The starting design was a 115-residue nanobody set against a C-type lysozyme inhibitor domain-containing protein from an unclassified Roseococcus, making contact through all three CDRs and part of its framework. All structures and binding effects here are computed estimates, untested by experiment. Residues are numbered sequentially along each chain, not by an antibody scheme.

Target: MMKHVFAAMLVFGTASAAQAQQSCLGPDRLAVQYAQTRPGSGGTWNYVARIANSSMQPIRFDVRFQMVNAQPNRDIYSTQTLNSRTFREYILANGTAIVDGTRITGNTRLICR

Starting binder: QVQLQESGGGLVQAGGSLRLSCAASGSISSVLFTTWYRQAPGKQREWVATMFSTGITIYASSVEGRFTLSRDNAKNTVYLQMNSLKPEDTAVYYCNLETMYAEYWGQGTQVTVSS

Structure prediction before any mutation:
Amino acid sequence: MMKHVFAAMLVFGTASAAQAQQSCLGPDRLAVQYAQTRPGSGGTWNYVARIANSSMQPIRFDVRFQMVNAQPNRDIYSTQTLNSRTFREYILANGTAIVDGTRITGNTRLICR
Amino acid sequence: QVQLQESGGGLVQAGGSLRLSCAASGSISSVLFTTWYRQAPGKQREWVATMFSTGITIYASSVEGRFTLSRDNAKNTVYLQMNSLKPEDTAVYYCNLETMYAEYWGQGTQVTVSS
């Protein structure tokens, strides 16, 4: 049952470690829909993710992000709730370089609560 | 598997200090970050502070300037130094460790700050 999930996680993960599969995660539940770098203040860059709950239930979760040369945004460290069929954009961190969306997504951890 | 043991909680008067410890044992390779949470009776669990594997620390605004994270890698232990304690800091404090593969929780340690 889990072989494709593990294989997909390891294959998608490039060199990064695979996160253990959690019951609230998935394209039909909680997922990062896309991520991108946007201009920040003072010539810096904001790393932004759109996180969506595509399920029929509210989902409680934590979001965490770590990348070298980036300051994590502490304002989103409290437990989040997304209601059924909603989304929110999150500023995950502020950094000194433009980083592509796949690298932002790869460093984003969603933790079911 | 990883096991976490919190210690250092207790009763202290307002203005006092405590140091909490979170000692990890077992298969502790691949740690990404360690987090302290707290939960007061009748309240939702609240994020307190996070230490990343790089050594970067961040704090909730309610504790910044009063609480300090540190780490002893030889003992696989993260410390939370809590200074200038206030009655509103009263809670059960939980250590949480996120690895590449799984999340682990301690059982919690009670901190009670009397006025």

In CDR1, L32 and F33 lay against the target's R109, with F33 also reaching target R64 and I111. Framework W47 and CDR2 residues T50, F52 and I58 gathered around the target's helical Y77, while the binder's Y59 backbone and E64 held target R74. In CDR3, E98 and E103 formed salt bridges with target R109 and R113, and M100 made a backbone hydrogen bond to R109. The binder's Y37 hydrogen-bonded to target D62 and R64. This design served as the current lead until something outranked it.

Trial 1 carried L32F, F52P and I58L, and its predicted association with the target was strongly disfavored. The model could not place it reliably. F52 had rested against target Q66, P72 and Y77, so proline may have removed useful surface and strained CDR2, though the other mutations could have contributed.

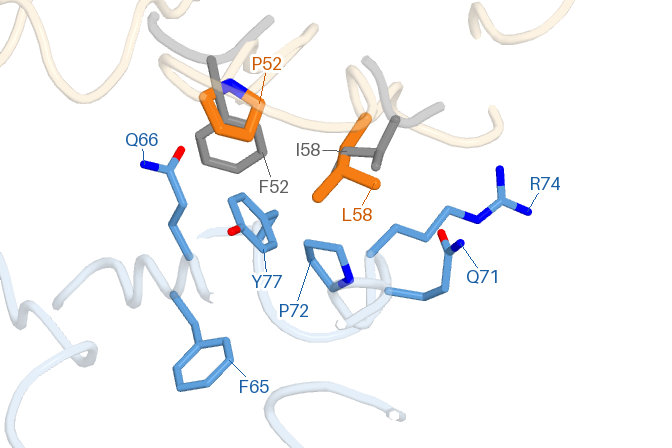
I58L and F52P near target P72, R74 and Y77, with old side chains gray, new ones orange and target residues blue. The close-ups each come from a single predicted structure, whose polar contacts are dashed; a bond that most other predictions lack is treated as absent in the text.

In trial 2, L32T with T50E appeared to leave predicted affinity far lower, with no dependable pose. T50 had sat against target Y77, where a charged glutamate might be costly to bury. Threonine also offered less nonpolar surface than L32 had to target R109.

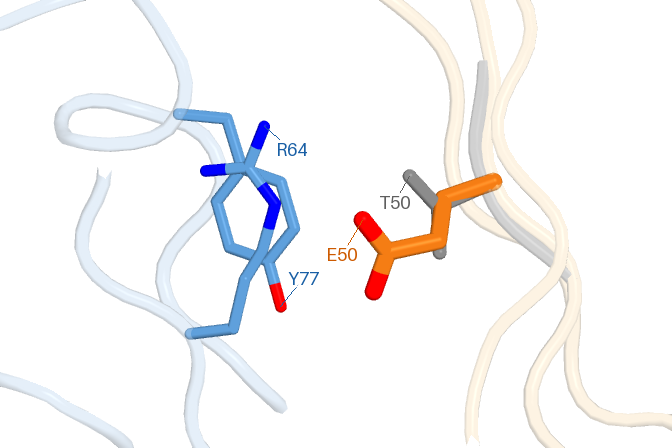
T50E on the earlier pose, near target R64 and Y77.

Trial 3 paired L32M with Y59D, and modelled engagement was reduced. D59 kept the backbone hydrogen bond to target R74 and added a salt bridge, but M32 only grazed target Q66 and R109, and the binder's F33 lost R109 too. The extra charge pair apparently did not make up for looser CDR1 packing.

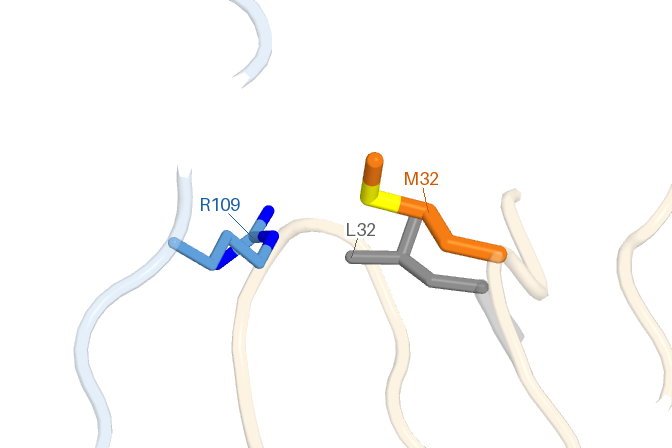
L32M beside target R109.

Trial 4's I58W and M100D were predicted to make binding much worse, and no trustworthy pose emerged. Tryptophan may have crowded the spot where I58 met target Y77. Aspartate near target R109 sounds attractive, but M100's hydrogen bond had come from its backbone and needed no charge.

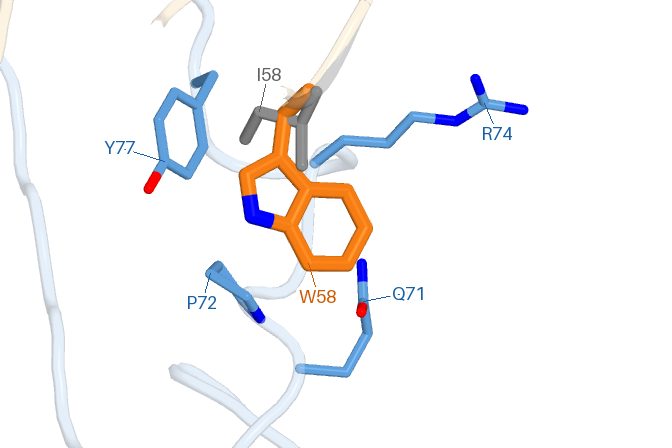
I58W on the earlier pose, near target P72, R74 and Y77.

With F33Y, I58Y and M100L in trial 5, computed association was heavily disfavored and the placement uncertain. Tyrosine added a hydroxyl where F33 had met target R64, R109 and I111, and a large ring where I58 had met target Y77. Either might have fitted poorly, and M100L could not be cleared.

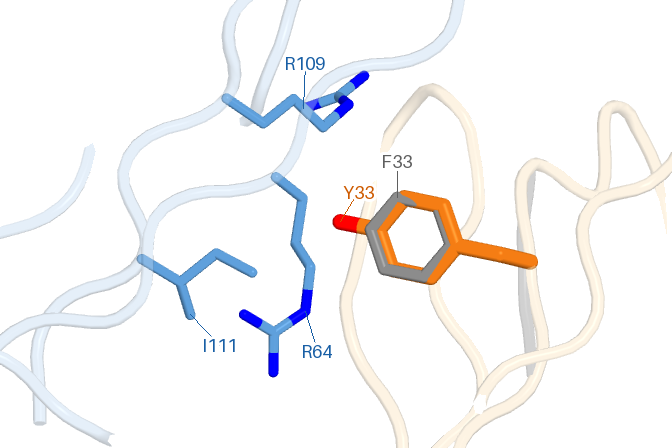
F33Y on the earlier pose, near target R64, R109 and I111.

Trial 6, I58Y with E98N, seemed to leave predicted affinity far lower, again without a reliable pose. Neutral asparagine could not reproduce E98's salt bridge to target R109, a plausible cost on top of the added bulk at binder position 58.

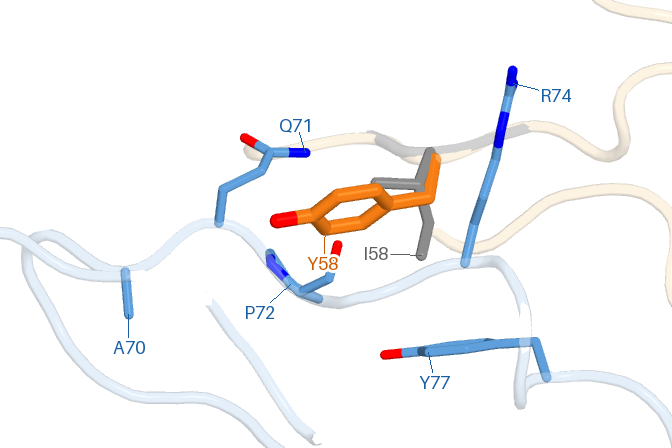
I58Y on the earlier pose, near target P72, R74 and Y77.

Trial 7 combined Y59R, N96M and E98D, and modelled engagement fell. The binder shifted: D98 bridged target R64 and R109, CDR3 gained hydrogen bonds to target Q21, and R59 kept the backbone bond to target R74. However, L32 and F33 left target R109, Y37 lost target D62, and M96 gave up a faint contact with target R113. As in trial 3, new polar contacts may not have repaid lost packing.

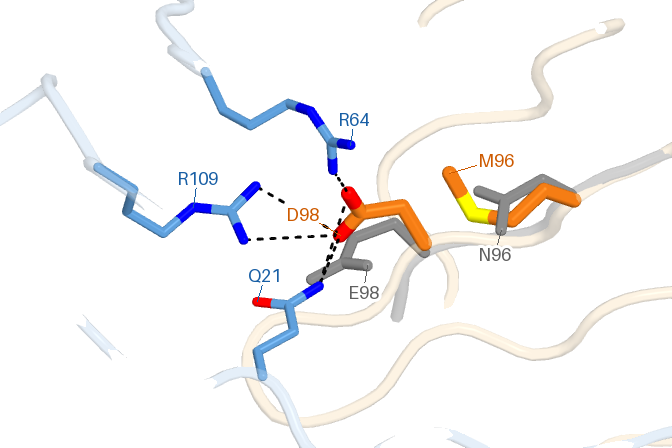
E98D and N96M near target Q21, R64 and R109, with the old binder laid onto the new pose.

In trial 8, T54L and I58W were predicted to weaken binding greatly, and the complex could not be modelled with confidence. T54 had only brushed target Q66, so suspicion fell more on the tryptophan beside target Y77, which trial 4 had shared.

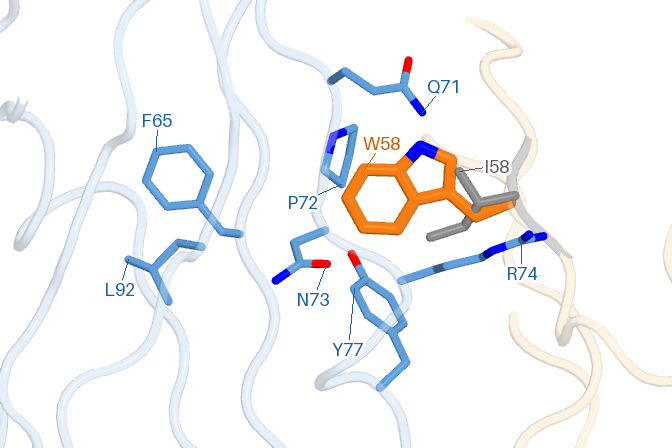
I58W on the earlier pose, near target P72, R74 and Y77.

For trial 9's L32G and I58Y, predicted association was strongly disfavored, with no settled pose. Glycine removed the side chain that had covered target R109 and probably loosened CDR1. Every aromatic at binder position 58 had so far fared badly, though always in company.

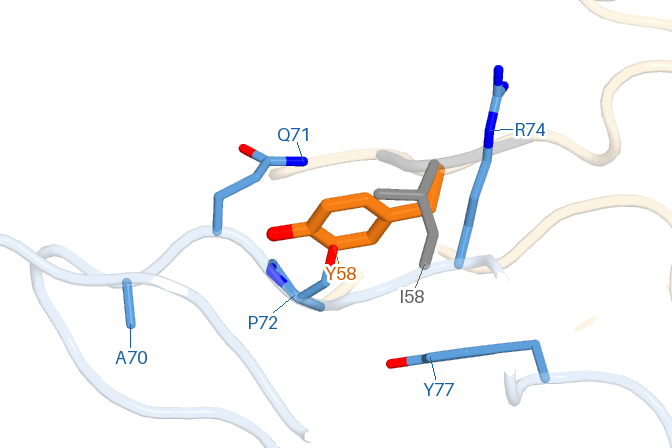
I58Y on the earlier pose, near target Q71, P72 and Y77.

Trial 10 introduced F33Y and S53P, which appeared to leave computed affinity far lower and the pose unresolved. S53 had only a light contact with target Q66, but proline restricts the backbone and could have reshaped CDR2. The tyrosine, shared with trial 5, was also a candidate.

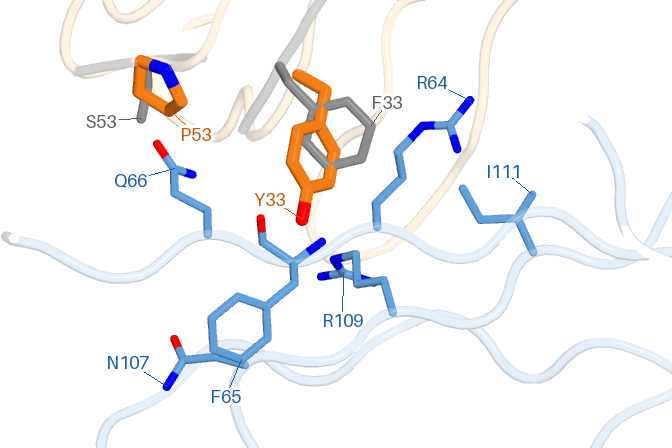
F33Y and S53P on the earlier pose, near target R64, Q66 and R109.

Trial 11 used F33T and N96L, and modelled engagement dropped sharply, leaving no credible pose. Threonine gave up the ring that had spanned target R64, R109 and I111, while leucine replaced a polar residue at the edge of target R113. Their effects could not be separated.

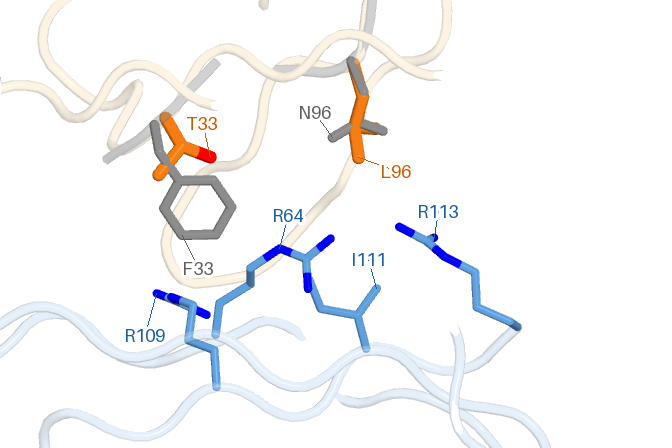
F33T and N96L on the earlier pose, near target R64, R109, I111 and R113.

Trial 12's L32W, E98D and Y104D were predicted to improve binding, and all three went forward in the current lead. Where leucine had met target R109, W32 lay against target Q66 and N107 and made a backbone hydrogen bond to Q66. D98 kept the R109 salt bridge, M100 now leaned on that arginine, and S53 gained a backbone bond to Q66, although Y37 lost target D62. Binder position 104 had no stable contact before or after. The broad indole is a tempting explanation, but it was not tested alone.

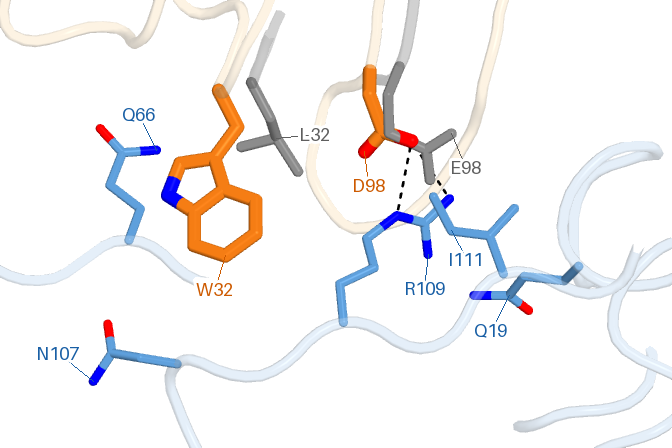
L32W and E98D near target Q66, N107 and R109.

With S53N and Y101E in trial 13, predicted association was favored, and both were kept. N53 actually lost serine's hydrogen bonds to target Q66, while T54 gained one, and T50 and F52 settled against target Y77 and F65, respectively. E101, like the tyrosine, only skimmed target R109. Extra negative charge may suit this arginine-rich face, but the mutated residues' own contacts did not explain the gain.

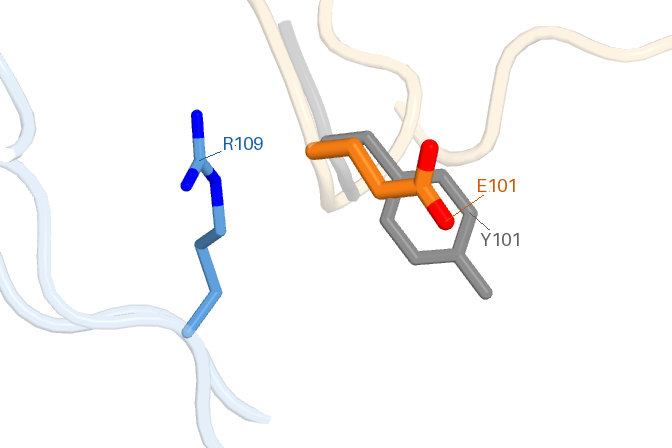
Y101E beside target R109.

In trial 14, I58V, E101Y and E103Y seemed to leave predicted affinity far below the current lead's. V58 retained isoleucine's contacts and Y101 reached target A18, Q21 and Q22, but Y103 lost glutamate's salt bridge to target R113 and hydrogen bond to Q21. The pose shifted, breaking the bonds from Y37 to target R64 and from M100 to target R109. Removing two acids may have unmoored CDR3.

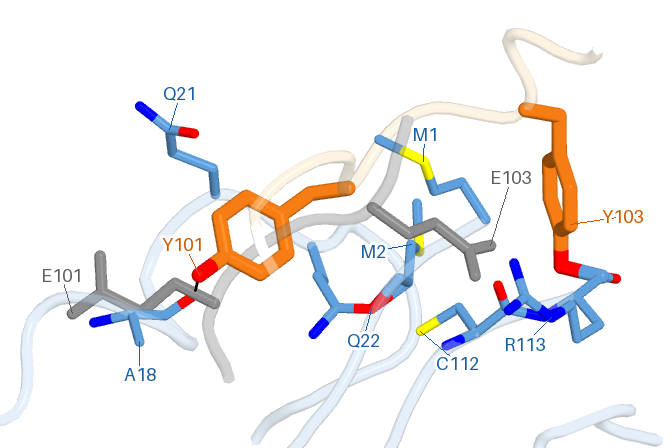
E101Y and E103Y near target A18, Q21, Q22 and R113, with the old binder laid onto the new pose.

Trial 15 tried F33W with M100Q, and modelled engagement was greatly reduced. W33 touched target R64 and R109 as phenylalanine had. Q100 kept the backbone bond to R109 but lost methionine's packing against target N107 and R109, suggesting that nonpolar surface mattered there. The binder's Y37, F52 and T54 also lost contacts with target R113, F65 and Q66, respectively.

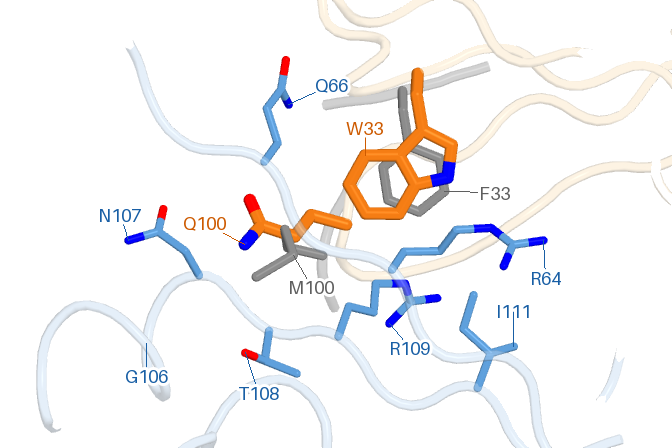
F33W and M100Q near target R64, N107 and R109.

In trial 16, F33Q and M100F were predicted to strengthen binding, and this variant became the current lead. F100 covered target N107, T108 and R109 and kept the backbone bond. Q33 made only glancing contacts, but neighboring W32 gained target R64 and F65, outlasting the loss of F52's contact with F65 and T54's bond to target Q66. Perhaps glutamine made room for the tryptophan while the new ring covered the arginine, though neither mutation was isolated.

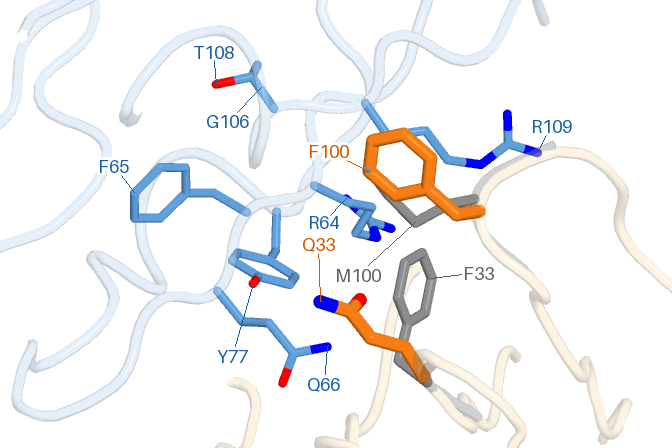
M100F and F33Q near target R64, F65, T108 and R109.

For trial 17's F52P and F100G, computed association was heavily disfavored and no convincing pose was found. The pair removed two rings, one from target Q66 and P72 and the other from target N107 through R109, and probably disturbed both loops' backbones.

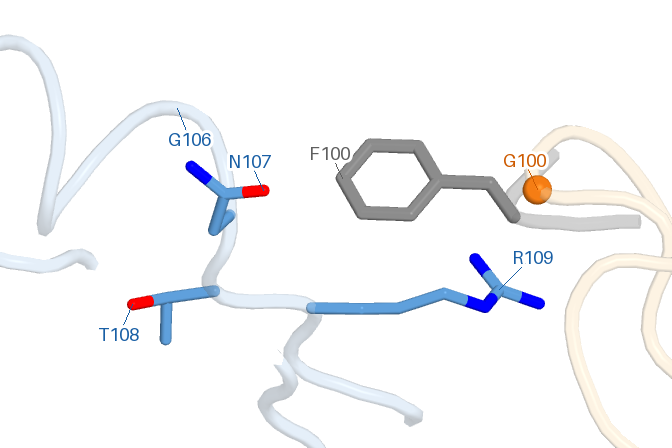
F100G on the earlier pose, near target N107, T108 and R109.

Trial 18, with D98T and F100S, appeared to leave predicted affinity far lower and the placement doubtful. Two small hydroxyl side chains could presumably supply neither the charge nor the cover that target R109 had received.

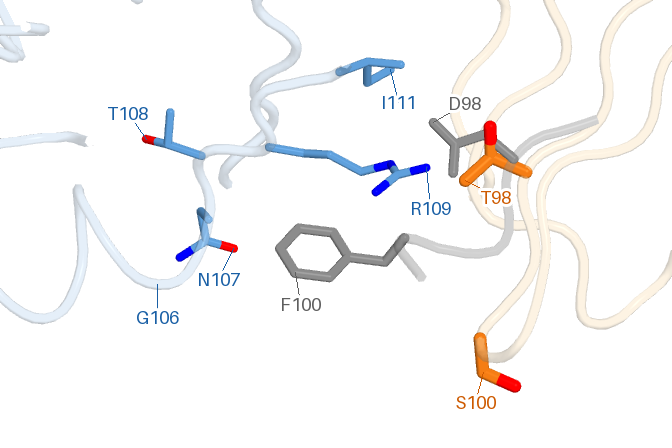
F100S and D98T on the earlier pose, near target N107, T108 and R109.

Trial 19's Q33S, F52W and D98E were predicted to make binding much worse, with no reliable pose. Q33 had made little contact, and glutamate had bridged target R109 in the starting design, so crowding by W52 near target Q66 and P72 is one plausible cause. The longer acid might also have stopped fitting beside F100.

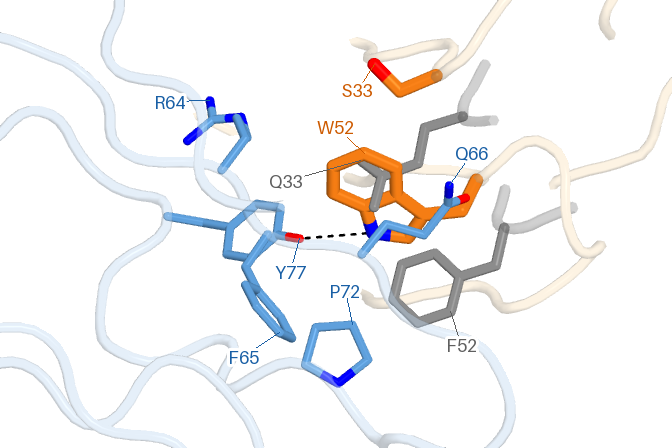
F52W and Q33S near target R64, Q66, P72 and Y77.

The best design overall came from trial 16 and carried L32W, F33Q, S53N, E98D, M100F, Y101E and Y104D. Its predicted binding was far better than the start's, with a confidently modelled interface.

Final binder: QVQLQESGGGLVQAGGSLRLSCAASGSISSVWQTTWYRQAPGKQREWVATMFNTGITIYASSVEGRFTLSRDNAKNTVYLQMNSLKPEDTAVYYCNLDTFEAEDWGQGTQVTVSS

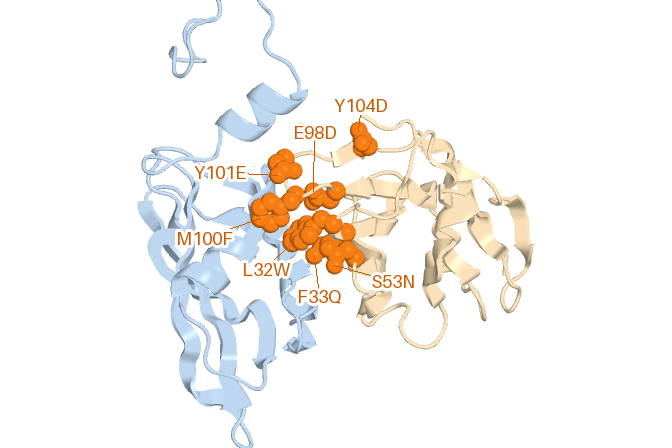
The final complex, with the target pale blue, the binder pale orange and side chains that differ from the start as orange spheres.

Against this target, the predictions favor acids for the arginines, backed by aromatic cover. The binder's D98, E103 and E64 paired with target R109, R113 and R74, respectively. W32 spread across target R64 through Q66 and R109, and F100 covered N107 through R109, with a lightly engaged glutamine sufficient at binder position 33 in that setting. Around target P72, R74 and Y77, they favor keeping W47, T50, F52 and I58. Hydrogen bonds from Y37 to target R64 and R113, and from the backbones of W32, N53, Y59 and F100, completed the core.

They disfavor prolines in CDR2, a charge at binder position 50, aromatics at 58, small or polar residues at 100, and losing the acid at 98 or 103. Added salt bridges did not come with better predicted binding when packing was lost alongside them. Because every trial changed several residues, these preferences are inferences from combinations.